The target is an HTH LuxR-type domain-containing protein from Kitasatospora, possibly a single domain of it.

Target sequence: MTAADQQDAVHLTRLRDLTAQEHKLAVLVATGIGPRGIAAAPGPYRSTEAARKAVEALLRRTGARTRPQLSGWMAAAGLISAPIDTEGVAAARSGLPPRCLTILYGWADGLTTEAVARVLGLGAAQKSMAAYLRTLFLRLGVWSPEEAVVVGVLTGLVEPAPPGEAAS

Starting antibody Fv, numbered sequentially along each chain: VH: QVQLVQSGAEVKKPGSSVKVSCKASGGTSSDLIISWVRQAPGQGLEWMGRILLSRGKVNYAQKFQGRVTITADESTSTAYMELSSLRSEDTAVYYCASDLQQQLTWRDALAIWGQGTMVTVSS VL: DIQMTQSPSSLSASVGDRVTITCRASQGDDDFLAWYQQKPGKAPKLLIYDADKLDTGVPSRFSGSGSGTDFTFTISSLQPEDIATYYCQQEDYSDMTFGGGTKVEIK

Structure prediction before any mutation:
Amino acid sequence: MTAADQQDAVHLTRLRDLTAQEHKLAVLVATGIGPRGIAAAPGPYRSTEAARKAVEALLRRTGARTRPQLSGWMAAAGLISAPIDTEGVAAARSGLPPRCLTILYGWADGLTTEAVARVLGLGAAQKSMAAYLRTLFLRLGVWSPEEAVVVGVLTGLVEPAPPGEAAS
Amino acid sequence: QVQLVQSGAEVKKPGSSVKVSCKASGGTSSDLIISWVRQAPGQGLEWMGRILLSRGKVNYAQKFQGRVTITADESTSTAYMELSSLRSEDTAVYYCASDLQQQLTWRDALAIWGQGTMVTVSS
Amino acid sequence: DIQMTQSPSSLSASVGDRVTITCRASQGDDDFLAWYQQKPGKAPKLLIYDADKLDTGVPSRFSGSGSGTDFTFTISSLQPEDIATYYCQQEDYSDMTFGGGTKVEIK
């Protein structure tokens, strides 16, 4: 067994050992809703601040840097899913434009949208980045980076890297 | 330039439903996202949800999940918002709005607004 | 509860005064904040998007600044036609929240 195989086994165990409450939180996160929406949903989080802290704790517990990264990991482990319409399946089969794929890969690897923009050579000016995001979201039929990564994983467009394999 | 034109004012009884339409005209509508925002008299703005017209994909505000249904007819570039189980506190002006001129940015503000539809719920 | 706090709730100022409105938004790495003007009986009008960018045709006396959780909207020289209620708005991909509004009046 290689060191990489041992790390994968520990990573998968950590995801599968989440409590029922933590798993429900991960499901909500994967829909893309923020702490305010989580606080409004049925559950134990009664304020936006409590929801924010719970998400931060979940990310720390799983080793995820970002919500989209965690969502991709959970989808790859079979612990969450999402509905995918006919057009989303078609987009996965035909592939996405290269810059849209770079965005998807970056989110799955735990990069922020800002960090991915820098990878693409785009400044804060943002019109080009927003156009790529709109194309990506329209093609996958999603509203958020979390949903995009989940759909990307479920359709085979992206394979998330385990923790400890930082994007270069 | 895209314009959003809404259906007319309605008076409804508690417990009934209302369906407000929002027709987009002018410019391209295939990527249009229509948001619904309401405003009770003397109160602030409250987002209810949005729809991507080309895909029929809907995103609801959590507060309204289960009571609001947002639909679209892509062939007529029209979005609809239906609110059920009406109560007096649902009395408000209901707006549709879109980020149309900023369609190149997914997270743009609501640049285009309909004229508003007054819905009055009274017995 | 919404974590978007806008202040003040109302203000009164003279023509030519500098007016400042603040909005404290919920945390977000990817914050997007907009400012709207609404006159009585009218739909809101977008003034500023992405915190500091003026929408087309908006007079240069309007400006926005800030990042993270603290945002400021400024009218550099208040005009009579600026009597309105002003709203900030944050968007978090699946959630859109408006501030409580600031009513601006002329003394």

All structures and binding effects here are computed predictions, and nothing has been measured.

## Step 1: heavy-chain R55K

Heavy-chain R55, in CDR-H2, forms salt bridges with target D85 and E87 and hydrogen-bonds to the target's L138 backbone. Is R55K predicted to favour binding or disfavour it?

Neither, it seems, so the starting design remains the parent, the best design so far. Lysine only grazes target G88, L138, R139 and G141. Those particular salt bridges appear dispensable, perhaps because a positive charge stays nearby.

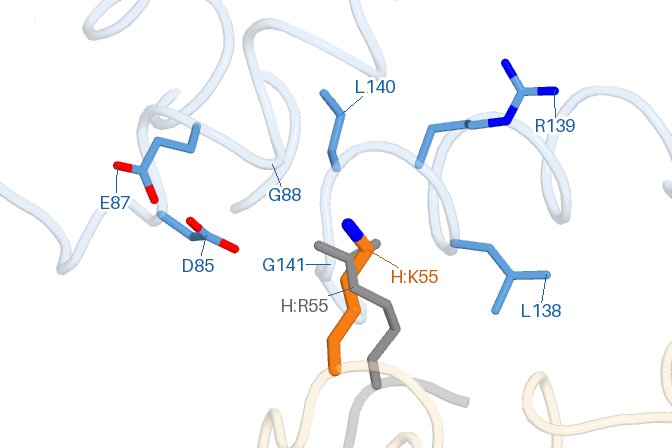
Heavy-chain R55K near target D85, E87 and L138, with the old side chain gray, the new one orange and target residues blue. Here and below, any dashes link polar atoms that lie close in one sampled model; the text follows the consensus of the predictions, so the two can differ.

## Step 2: light-chain Y93N

Light-chain Y93, in CDR-L3, rests against target F137, S144 and P145. What is the expected affinity change for Y93N?

None to speak of, and the parent stays. Asparagine contacts target G34 instead. Heavy-chain R55 loses its salt bridges, but heavy-chain R55 and T105 gain hydrogen bonds to target R139 and R134, respectively, which may compensate.

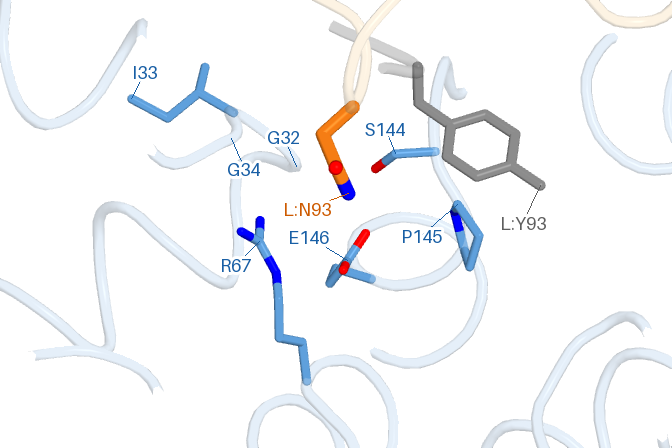
Light-chain Y93N with target G34, S144 and P145.

## Step 3: heavy-chain N59I

Heavy-chain N59, in CDR-H2, lies against target W143. Compare the N59I variant with the parent: which is predicted to bind more tightly?

The parent. The variant cannot be placed reliably on the target. Although isoleucine is more hydrophobic, its branched shape may fit poorly beside the tryptophan.

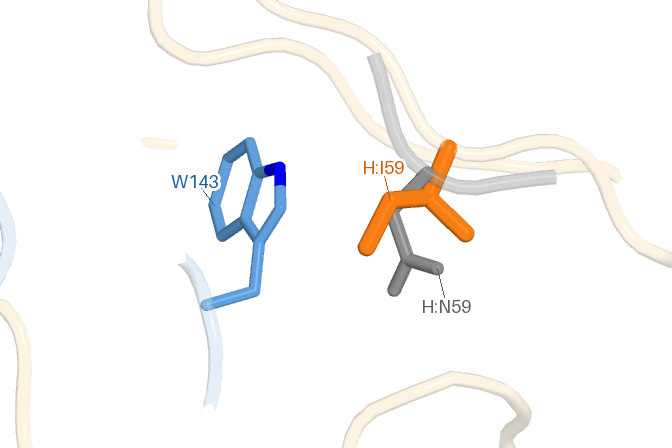
Heavy-chain N59I beside target W143.

## Step 4: light-chain D29E

Light-chain D29, in CDR-L1, has no consistent contact with the target. Does D29E weaken or strengthen modelled binding?

Neither; it holds steady, and the parent is kept. Glutamate finds no lasting partner either, so lengthening the acid probably changes little.

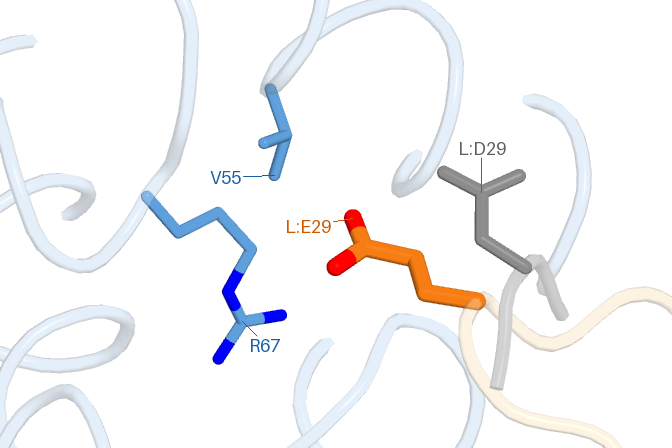
Light-chain D29E with target V55 and R67.

## Step 5: light-chain Y93G

Y93G removes the light-chain side chain that meets target F137, S144 and P145. Should it favour binding or disfavour it?

It is predicted to disfavour it, and the binding mode becomes uncertain. Since asparagine is tolerated, losing the ring is unlikely to be the whole explanation. Glycine may loosen the loop, and it offers no polar side chain.

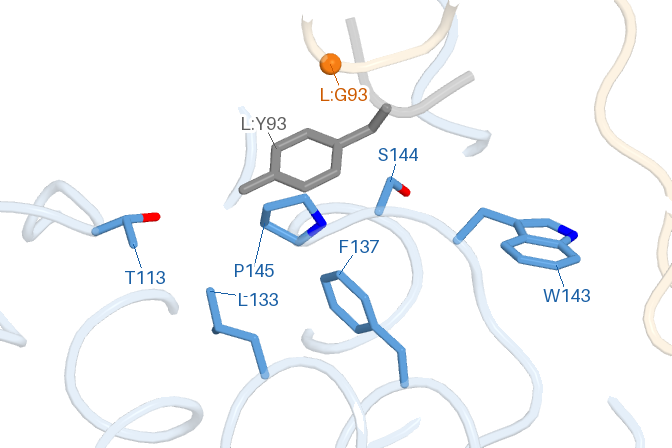
Light-chain Y93G with target F137, S144 and P145.

## Step 6: heavy-chain R55N

Heavy-chain R55 pairs with target D85 and E87. What affinity change is expected from R55N?

A decrease, with no dependable placement on the target. Lysine is accepted where short, neutral asparagine is not, suggesting that this acidic patch calls for reach, positive charge or both.

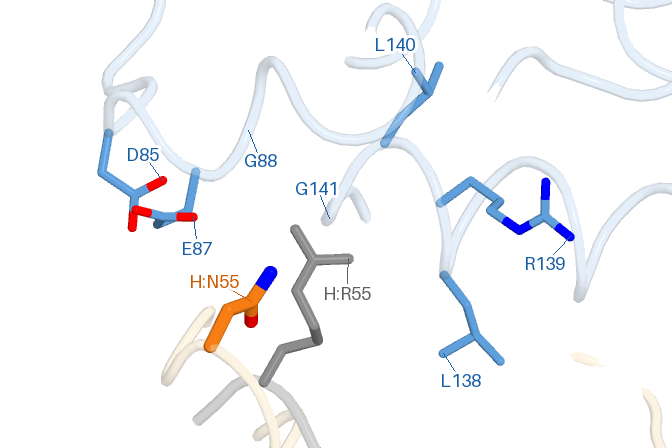
Heavy-chain R55N near target D85, E87 and L138.

## Step 7: heavy-chain D31V

Heavy-chain D31, in CDR-H1, touches target L138. Which is modelled to bind more tightly, the D31V variant or the parent?

The parent, by a wide margin, and the variant's position is unresolved. Valine might seem a natural partner for leucine, so that contact does not explain the loss. Aspartate may complement nearby target R134 or help shape its own loop.

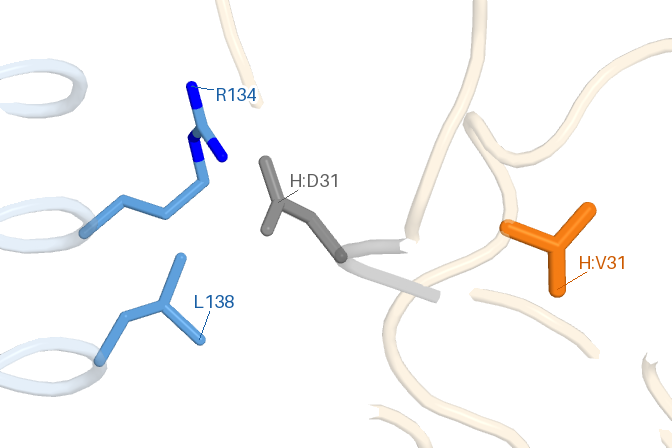
Heavy-chain D31V with target R134 and L138.

## Step 8: heavy-chain K57Y

Heavy-chain K57, in CDR-H2, forms a salt bridge with target D85 and lies along target G141 and W143. Does K57Y weaken or strengthen predicted binding?

It weakens it greatly, leaving no trustworthy model of the complex. Tyrosine removes the charge, and its rigid ring probably crowds a space that suits flexible lysine.

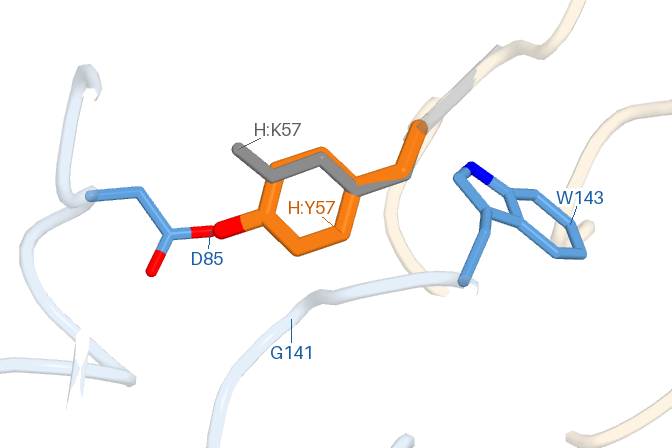
Heavy-chain K57Y with target D85, G141 and W143.

## Step 9: light-chain S94R

Light-chain S94, in CDR-L3, hydrogen-bonds to the backbone of target G32. Is S94R expected to favour binding or disfavour it?

To favour it, and this variant becomes the parent. Arginine hydrogen-bonds to the target's T31 backbone, contacts target G32, I33, W143 and S144, and forms a salt bridge with target E147. Its length and charge likely let it tie together target segments that serine cannot span.

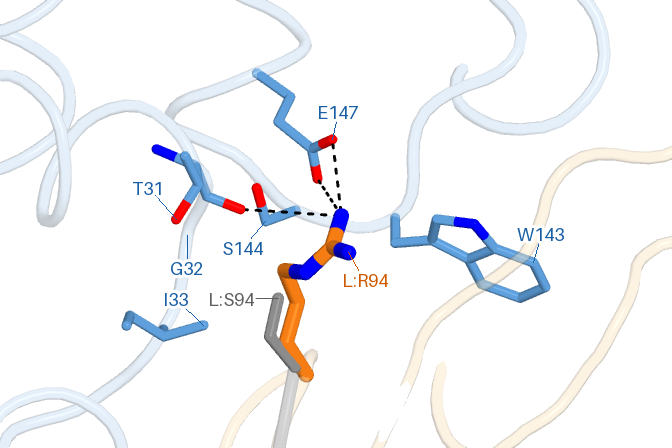
Light-chain S94R with target T31, G32, W143 and E147.

## Step 10: heavy-chain R107G

Heavy-chain R107, in CDR-H3, makes no lasting target contact. What is the expected affinity change for R107G?

A decrease, so the parent stands. Glycine just brushes target R134, the binder shifts, and both heavy-chain L52 and light-chain R94 lose contact with target W143. The arginine may support the loop's shape without touching the target itself.

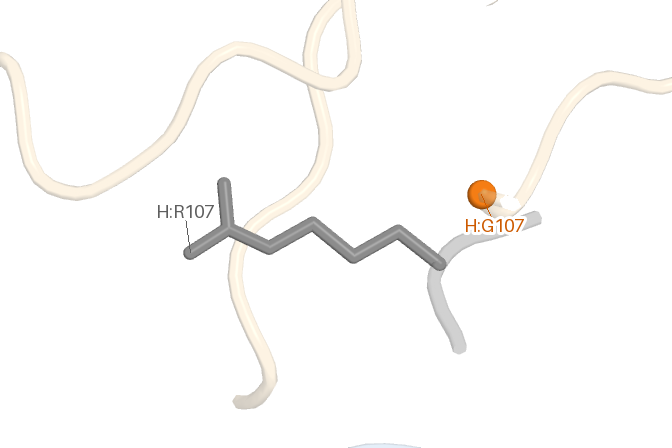
Heavy-chain R107G, with no target residue close enough to be drawn.

## Step 11: light-chain Y93F

In the current parent, light-chain Y93 hydrogen-bonds to target T113 and still meets target F137, S144 and P145. Is the Y93F variant or the parent predicted to bind more tightly?

The parent. Phenylalanine keeps only target P145, and light-chain R94 fits less closely against target W143 and E147. Asparagine was tolerated in the earlier parent and glycine was not, so a polar group may matter more here than a ring.

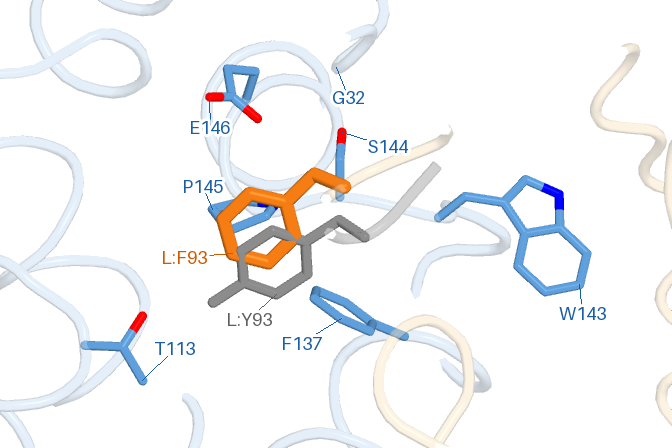
Light-chain Y93F with target T113, F137 and P145.

## Step 12: light-chain R94L

Light-chain R94 reaches from the target's T31 backbone to target E147. Does R94L weaken or strengthen computed binding?

It weakens it, and arginine stays. Leucine still contacts target G32, I33 and W143 but loses the hydrogen bond and salt bridge, even as heavy-chain K57 picks up target E147. Arginine's advantage over both serine and leucine probably comes from its charged, hydrogen-bonding tip.

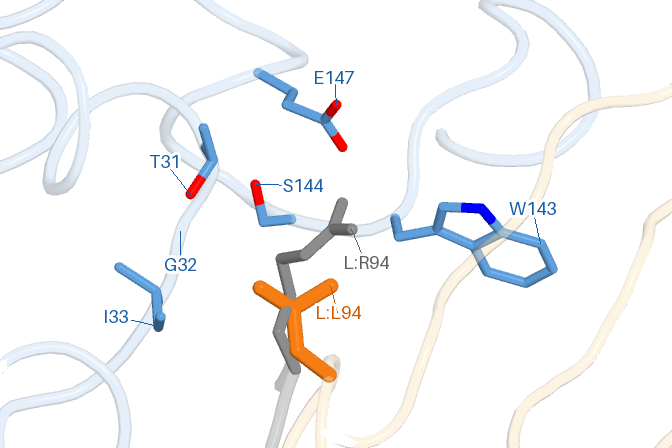
Light-chain R94L with target T31, I33, W143 and E147.

## Step 13: light-chain D92E

Light-chain D92, in CDR-L3, only skims target G32 and G34. Is D92E predicted to favour binding or disfavour it?

To favour it, and it joins S94R in the parent. Glutamate has no stable target contact, but the binder shifts. Light-chain Y93 moves from target F137, S144 and P145 to target I33 and G34, and light-chain D1 hydrogen-bonds to the target's T48 backbone. The benefit is probably indirect, through this reseating.

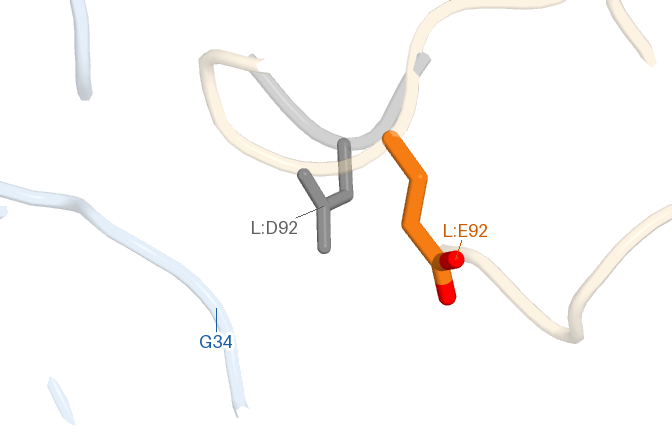
Light-chain D92E near target G34.

## Step 14: heavy-chain R50N

Heavy-chain R50, in CDR-H2, lies against target W143. What affinity change is expected for R50N?

A large decrease, with no reliable binding mode, so the mutation is dropped. Arginine can lay its flat, charged end against an aromatic ring, and asparagine is probably too short to substitute.

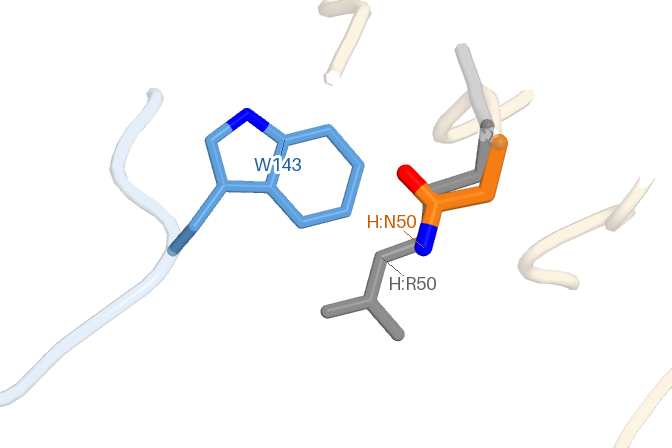
Heavy-chain R50N beside target W143.

## Step 15: heavy-chain L52M

Heavy-chain L52, in CDR-H2, contacts target L138 and W143. Between the L52M variant and the parent, which is predicted to bind more tightly?

The variant, which becomes the parent. Methionine keeps both contacts and adds target G141, while heavy-chain Q103 now meets target K127. An unbranched, flexible side chain likely follows this hydrophobic surface more closely.

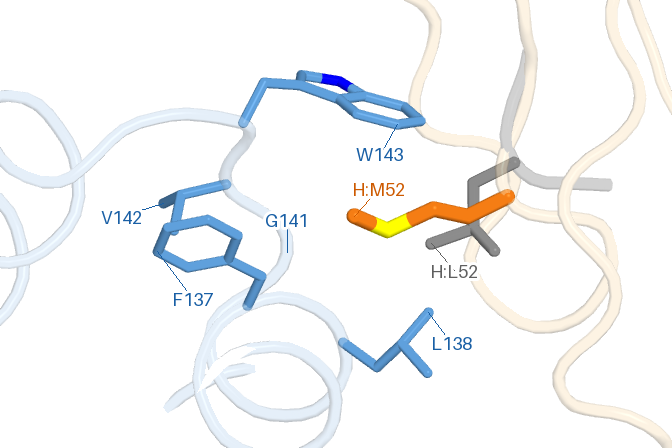
Heavy-chain L52M with target L138, G141 and W143.

## Step 16: light-chain T97Y

Light-chain T97, in CDR-L3, now makes only glancing contact with target R36. Does T97Y weaken or strengthen modelled binding?

Neither, and the parent is retained. Tyrosine settles against target R36, and heavy-chain D99 gains a salt bridge with target R134. Lost contacts with target A40 and K127 may cancel these gains.

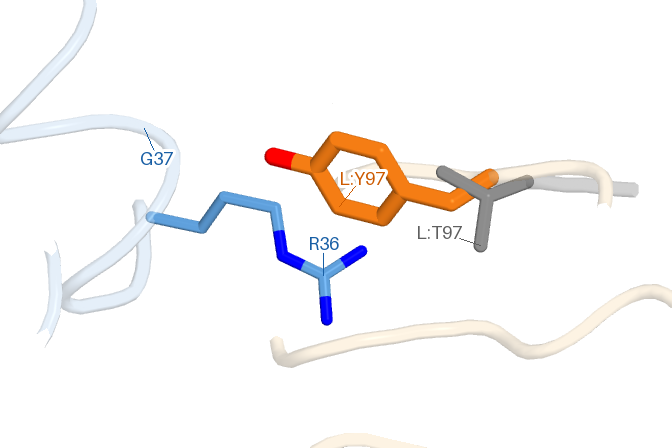
Light-chain T97Y with target R36 and G37.

## Step 17: heavy-chain L104F

Heavy-chain L104, in CDR-H3, lightly brushes target A130. Is L104F expected to favour binding or disfavour it?

Neither, it seems, so leucine stays. Phenylalanine makes the same faint contact, suggesting that extra bulk finds nothing to fill here.

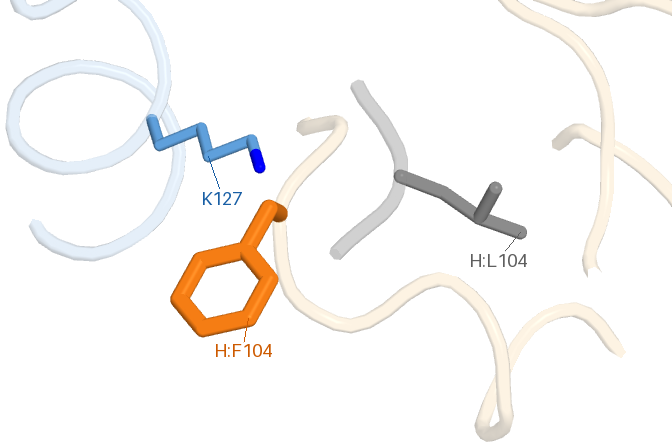
Heavy-chain L104F near target K127.

## What the target wants

The best design carries light-chain S94R and D92E and heavy-chain L52M. It is predicted to bind far better than the starting design, with a confidently modelled interface.

Final sequence: VH: QVQLVQSGAEVKKPGSSVKVSCKASGGTSSDLIISWVRQAPGQGLEWMGRIMLSRGKVNYAQKFQGRVTITADESTSTAYMELSSLRSEDTAVYYCASDLQQQLTWRDALAIWGQGTMVTVSS VL: DIQMTQSPSSLSASVGDRVTITCRASQGDDDFLAWYQQKPGKAPKLLIYDADKLDTGVPSRFSGSGSGTDFTFTISSLQPEDIATYYCQQEEYRDMTFGGGTKVEIK

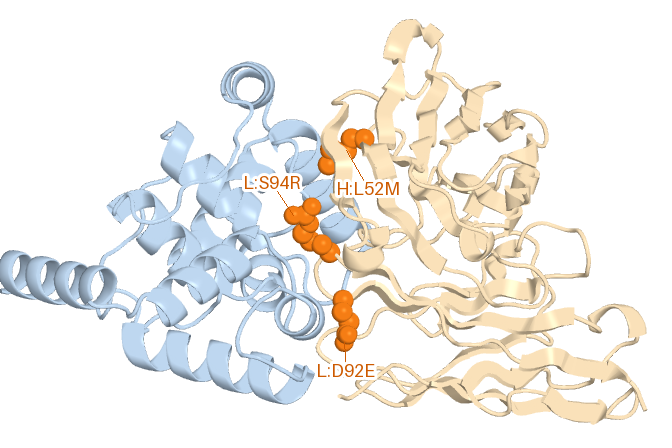
The final complex, with the target pale blue, the binder pale orange and the mutated side chains as orange spheres.

The predictions favour a close fit around target W143 and L138, supplied by heavy-chain I33, R50, M52 and N59. Heavy-chain position 52 suits a flexible hydrophobic side chain, while heavy-chain D31, R50 and N59 are best kept. Heavy-chain W106, never varied, covers target A130, L133 and F137.

Long, positive side chains are favoured near the target's acids: arginine at light-chain 94 for target E147, and arginine or lysine at heavy-chain 55 near target D85, with heavy-chain K57 alongside. Light-chain 93 appears to need a polar side chain, and light-chain 92 does better with glutamate than aspartate.

The predictions argue against replacing these charged or polar residues with hydrophobic ones, or swapping heavy-chain R50 or R55 for short asparagine. They also discourage glycine at light-chain 93 and heavy-chain 107. Added bulk at light-chain 97 or heavy-chain 104 brings no expected gain.